# Tuning a minibinder against the flagellar protein FlaF

The target was flagellar protein FlaF from Rhodospirillales, possibly a single domain of it: MSDTTTLSAIEEQAFQLSRAAIMLDQAKADRSKLEEALELNMAVWVALRTLITSDGCSASSQVVENLIRLANFVAEKTIAGAAAATDASIDALINVNLQISEGLLEGNKV

The starting design was a helical minibinder of 78 residues: MDVLDLLELLDELSKDIDKSPNPELRERAKKIVAEALKRIVNSPEYKEFEERYKGKERGRKARSLLRELKRKYGVKED

Co-folded model of the target and the binder:
Amino acid sequence: MSDTTTLSAIEEQAFQLSRAAIMLDQAKADRSKLEEALELNMAVWVALRTLITSDGCSASSQVVENLIRLANFVAEKTIAGAAAATDASIDALINVNLQISEGLLEGNKV
Amino acid sequence: MDVLDLLELLDELSKDIDKSPNPELRERAKKIVAEALKRIVNSPEYKEFEERYKGKERGRKARSLLRELKRKYGVKED
């Protein structure tokens, strides 16, 4: 029914995803901040990937696969770098972060 | 990490939300904070933390942060 592993760790990841989304949005308006925001966001996704593959996590294989696919998307955009980023690619990162953040916090409602 | 660490991260997020000029992002992030606060205050982890640190510095700091955040986001505990 619900994931009973490390709930505080999951809330932490949700907070970090949202914080990174805010930093990315600020970097849309101030591109001098974008490289730092991309690197911050990548670090958050690395930590999230580590959490969902840890021994204490009981997320379904479908959830894990989706998160790995999204982490690969984030890595691709980060490796491409700030110079390759468009408003649309930054918005995509923001939206992915917020969707996952919301899902992490609300995944146990049912 | 424990409840105090989680509340400190939430406080940092709250400050970053206030700095955002994007009203749609601010509203979405505020909902995330409010939901997270509800989960924390209703969690067995919070009750355990409160008992463990009753009368201690970590307990006082956590209560202070929680009060401030609940006030800011209009969240009540059970």

In the starting model, the binder's first two helices lay across two helices of FlaF. One target helix presented F15, R19 and I22, flanked by the acidic E11, E12 and D25, and the other presented L98, E102 and L105. All structures and binding effects here were computed, so experiments might show something different. Each design was made from, and compared with, the best one so far, called the parent.

## Helix 1 and the surface around target F15

The first design carried L13I. Binder L13, in helix 1, had rested against target F15, S18 and R19. Introducing the mutation was predicted to lower binding, and the binder could no longer be placed reliably. Isoleucine is as hydrophobic as leucine but branches closer to the backbone, so its shape may have fitted poorly in these surroundings.

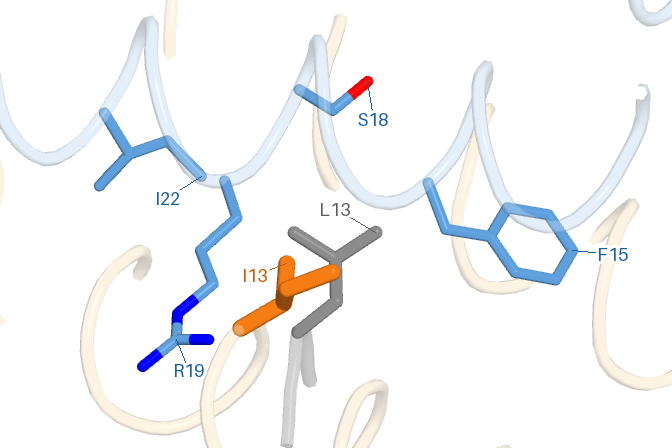
Binder L13I beside target F15, S18, R19 and I22, with the old side chain in gray, the new one in orange and target residues in blue. Throughout, dashed lines are the polar contacts of just the one model drawn; some don't hold up in repeat predictions, and the text doesn't count them.

Next came L6S, nearer the start of helix 1, where the leucine had touched target S8, E11, E12 and F15. Against the parent, this was predicted to make a poorer binder. No dependable pose emerged, but a small, polar serine probably gave up packing that this parent relied on.

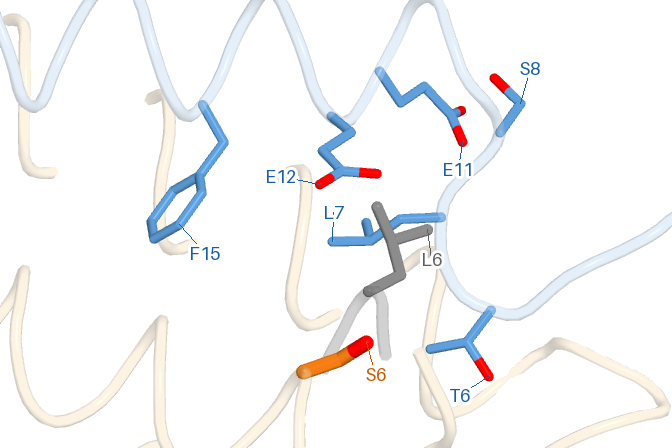
Binder L6S with target residues including S8, E11, E12 and F15.

The third design combined L13I with S20E and E45A. Whereas binder L13 sat against target F15, S18 and R19, the loop residue S20 only grazed target I22 and D25, and E45 in helix 3 just reached target L7. The modelled complex appeared less stable than the parent's. Its geometry was uncertain, and although L13I could have accounted for the decline, the effects of its companions could not be separated out.

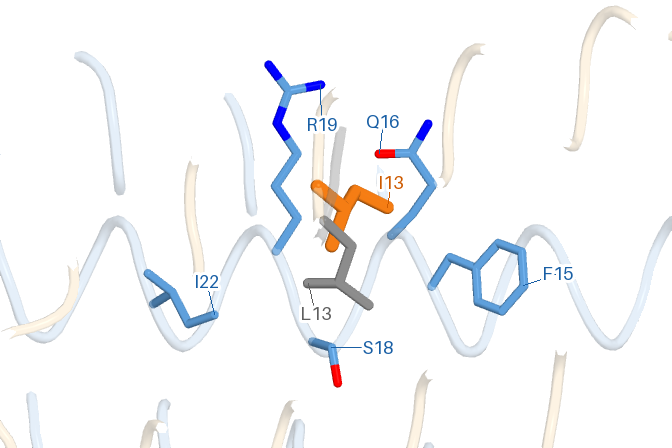
Binder L13I among target F15, Q16, S18, R19 and I22.

## The charged contacts at target R19 and E102

M1Q, L9N and D16Y came together. Binder M1 and L9 had both leaned on target E12, while D16 formed a salt bridge with target R19 and touched I22 and M23. Predicted binding worsened, and the model offered no trustworthy arrangement. Losing the salt bridge or making the nonpolar side chains polar could each have contributed.

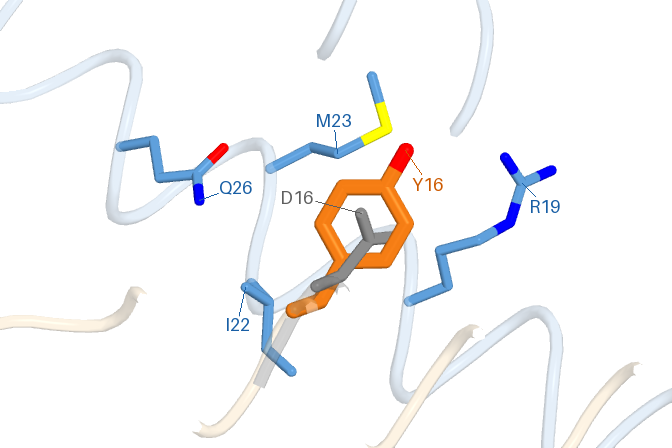
Binder D16Y near target R19, I22, M23 and Q26.

Another design carried L6K, I17P, R28I and I40L. Binder L6 had covered the patch around target E12 and F15, and R28 in helix 2 had lain against target L98 and paired with E102. Binder I17 and I40 only brushed target I22 and F15, respectively. Introducing the set lowered computed binding and left the pose unresolved. Proline lacks the backbone NH that a helix uses for hydrogen bonding, and isoleucine cannot form a salt bridge, so there were several plausible causes.

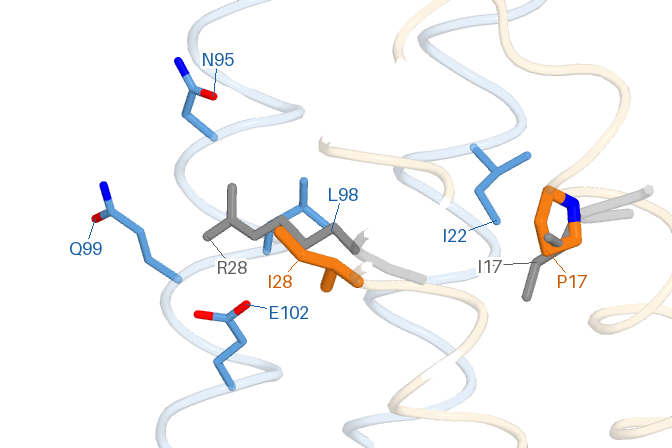
Binder R28I and I17P with target I22, L98, E102 and their neighbours.

## Packing from target T5 to I22

Still on the starting sequence, L13I was joined by D16L, A36G and E45A. Binder L13 had contacted target F15, S18 and R19, and D16 had bridged to target R19 beside I22 and M23. In helix 2, A36 had met target F15 and L105, while binder E45 hardly reached target L7. The result was predicted to be a better binder, and it became the parent.

Binder I13 now lay against target F15 and R19, L16 against target I22, and A45 against target T5 and T6, while G36 only skimmed target F15. Elsewhere, binder V3 gained a backbone-to-backbone hydrogen bond with target T5, A29 reached target I22, and L6 traded target S8 for L7. Binder R28 lost its packing against target E102. Together these shifts suggested that the binder had settled differently, in a way that accommodated I13, though no single mutation could take the credit.

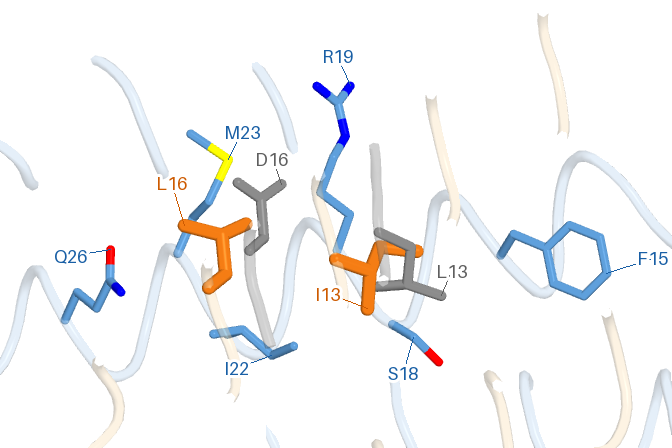
Binder L13I and D16L facing target F15, R19, I22 and nearby residues.

The new parent then received L6Y, E12D, G36I and S43V. Binder L6 had touched target L7, E12 and F15, and the binder's own E12 had formed a salt bridge with target R19. Binder G36 and S43 made only glancing contact with target F15 and L7, respectively. Carrying these mutations, the modelled complex appeared far less stable, with no reliable pose. Added bulk at positions 6 and 36 may have crowded target F15, and the shorter aspartate may have reached R19 less easily.

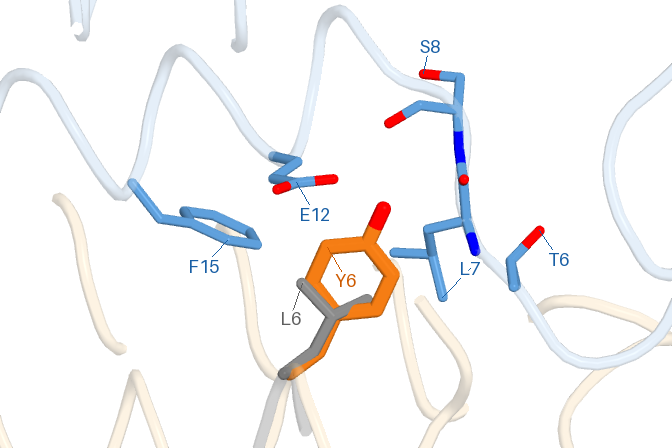
Binder L6Y, laid onto the earlier design's pose, near target L7, E12 and F15.

L16A shortened the helix 1 leucine that rested on target I22. Binding worsened in the prediction. The alanine scarcely reached target I22 and Q26, although binder I32 gained contact with target F15. A methyl group was probably too small to cover I22 as leucine had.

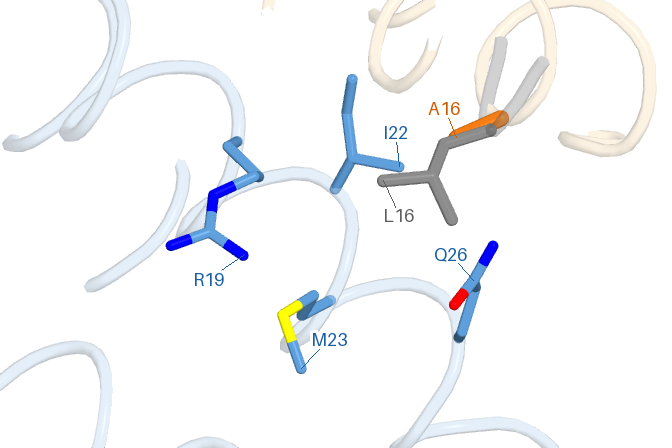
Binder L16A beside target R19, I22, M23 and Q26.

## Around target E11, F15 and L105

R39A altered helix 2, where the arginine had lain along target E11 and L105, forming a salt bridge with the former and a hydrogen bond to the backbone of the latter. Introducing alanine was predicted to lower binding. A39 kept only a faint contact with target E11. The hydrogen bond from binder V3 to target T5 also disappeared, as did the packing of binder I40 and A45 against target L7 and T6. The arginine seemed to tie the two target helices to the binder and to steady the contacts beyond them.

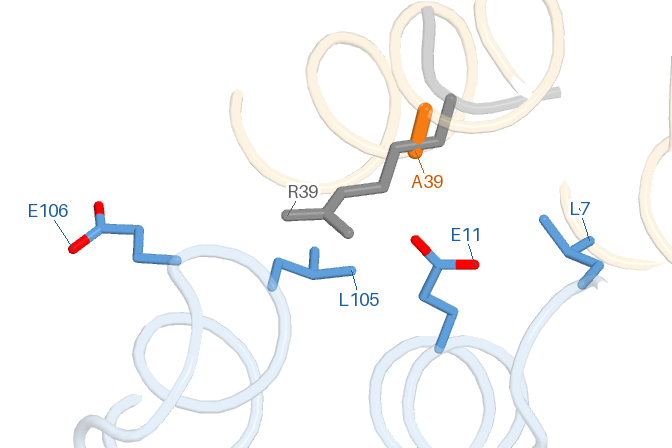
Binder R39A with target L7, E11, L105 and E106.

L6S was then made in the current parent, where the leucine touched target L7, E12 and F15. It was predicted to give a better binder and was carried forward. S6 retained only the contact with target L7, so the contacts did not explain the gain. The same mutation had hurt the starting design; perhaps the newer contacts with target T5 and T6 had made the leucine dispensable. A mutation's effect in one parent was thus an unsafe guide to its effect in another.

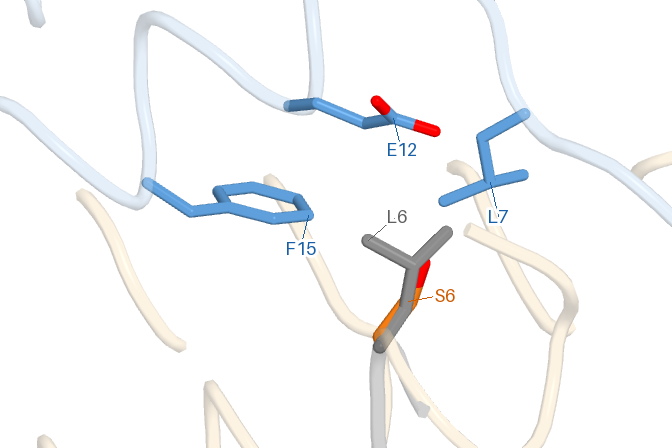
Binder L6S next to target L7, E12 and F15.

G36M placed a long, flexible side chain in helix 2, where glycine had only skimmed target F15. The computed complex appeared far less stable than the parent's. M36 pressed against target A14, F15 and L105, and binder M1 and I17 gained contacts with target F15 and I22. However, binder I32 lost target S18 and L105, and N22 lost its hydrogen bond to target D25. Methionine probably acted as a wedge, making contacts of its own while displacing more useful ones.

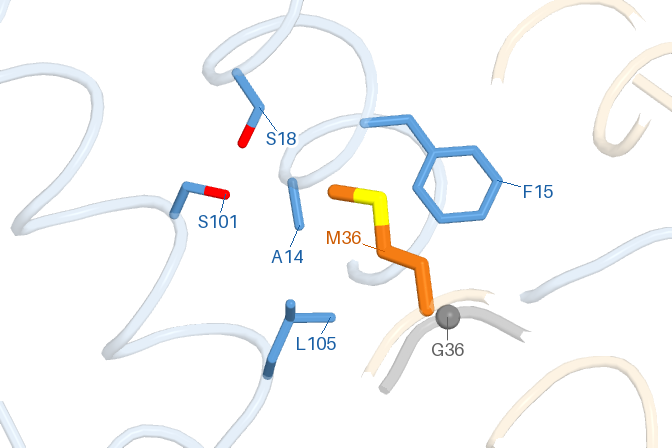
Binder G36M among target A14, F15, S18, S101 and L105.

V3N, I13D and A45Q followed. The backbone of binder V3 had bonded to target T5, I13 had rested on target F15 and R19, and A45 had sat against target T5 and T6. Predicted binding worsened sharply, and no convincing pose was found. Burying a charged aspartate against F15 was a likely cost, even with R19 nearby, but the other mutations may also have disturbed contact with the target's N-terminal loop.

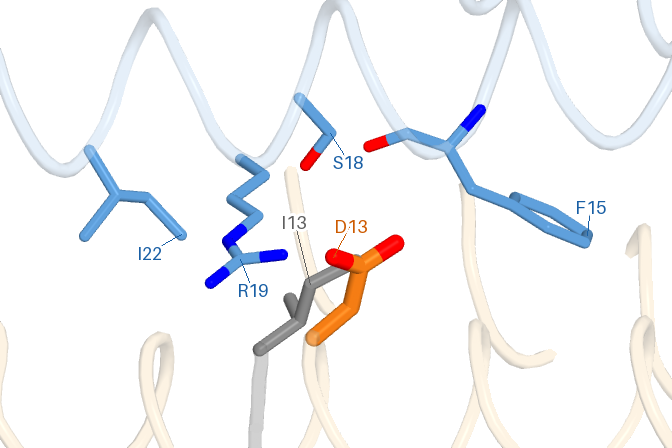
Binder I13D facing target F15, S18, R19 and I22.

## The edges of the interface and the outer surface

S20E was next made alone, in the loop after helix 1, where the serine formed a hydrogen bond with target D25. Introducing it raised predicted binding greatly, and this design became the parent. E20 lay against target D25 and hydrogen-bonded to Q26, and binder L16 gained a backbone hydrogen bond to Q26 as well. The longer side chain apparently helped engage Q26 enough to outweigh both the like charge of D25 and the loss of binder N22's hydrogen bond to that aspartate.

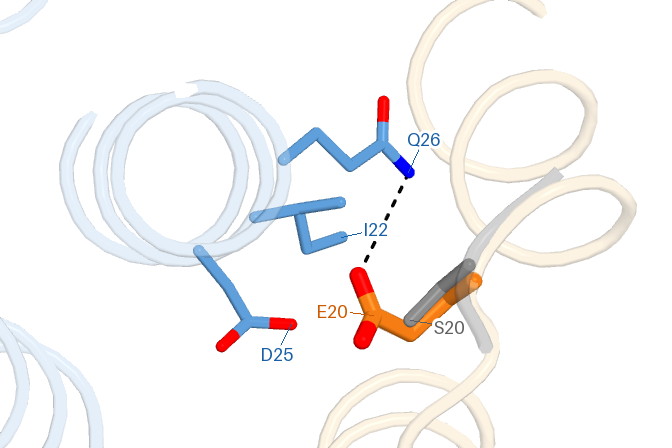
Binder S20E beside target I22, D25 and Q26.

L9W, S43W and E48Y brought in large aromatic side chains. Binder L9 had nestled against target F15, Q16 and R19, S43 had grazed target L7, and E48 in helix 3 had touched target T4 and T5. Against the parent, this was predicted to be a far poorer binder. The pose was too uncertain to read, but the rings may have been too bulky for the available space.

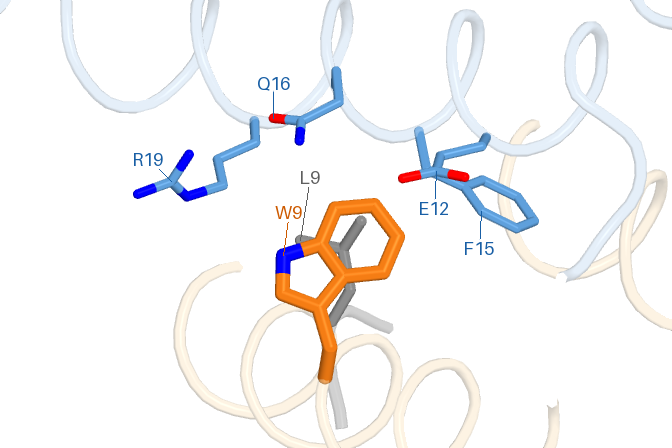
Binder L9W with target E12, F15, Q16 and R19.

R52K exchanged one positive residue for another in helix 3. The arginine had formed a salt bridge with target D3, hydrogen-bonded to T4 and rested on T5. Carrying lysine, the modelled complex appeared about as stable as before, and the parent was kept. K52 only brushed target T5, and binder E48 lost its contact with that residue. The arginine's polar contacts therefore seemed to add little, perhaps because water competes well at an exposed loop.

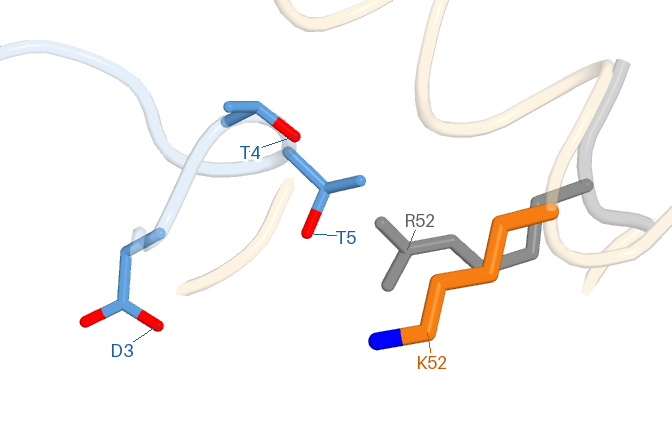
Binder R52K near target D3, T4 and T5.

K38R and V41Q in helix 2 were combined with D78N at the binder's C terminus. None of the original residues had kept up a contact with the target. Predicted binding improved, and the mutations were retained. The new residues made no lasting contact either, so the interface offered no explanation. An effect on the binder's own helices or overall charge was possible.

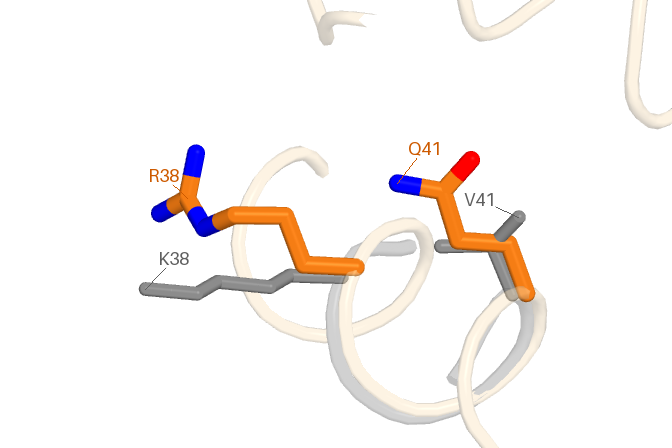
Binder K38R and V41Q, with no target residue close enough to be drawn.

## What the FlaF surface asks of a binder

That design was the best overall, with a confidently modelled interface and far better predicted binding than the start. It carried L6S, L13I, D16L, S20E, A36G, K38R, V41Q, E45A and D78N.

Its sequence was: MDVLDSLELLDEISKLIDKEPNPELRERAKKIVAEGLRRIQNSPAYKEFEERYKGKERGRKARSLLRELKRKYGVKEN

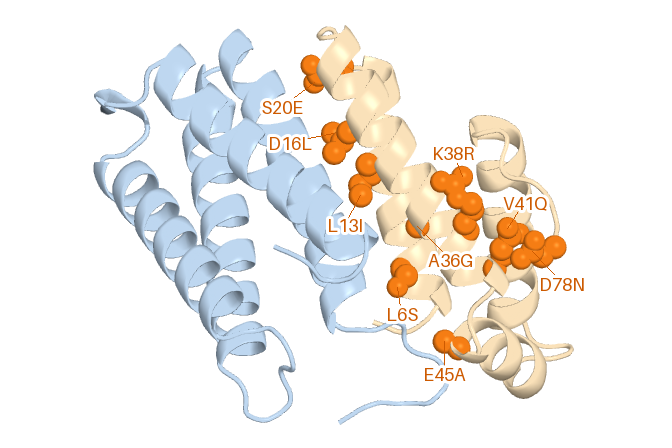
The whole final complex, with the target in pale blue, the binder in pale orange and side chains that differ from the start as orange spheres.

The predictions favored a nonpolar face over target F15, I22 and the stem of R19, supplied by binder L9, L10, I13 and L16, with leucine preferred to alanine at 16. Binder L25 and I32, never varied, extended that face to target L98 and L105. Around it, the models favored arginine at binder position 39 for target E11 and the L105 backbone, and glutamate at 20 for target Q26. Salt bridges from binder E12 and R28 to target R19 and E102 persisted, though neither was tested alone. The binder's V3 backbone and small A45 met the target's N-terminal loop. With those contacts present, serine suited position 6, and position 52 accepted either arginine or lysine.

The clearest thing to avoid in these predictions was bulk at binder position 36, where glycine left room for target F15. Designs with a charge at 13, a proline in helix 1 or added aromatic rings along the interface also fared poorly, although those mutations were only seen alongside others.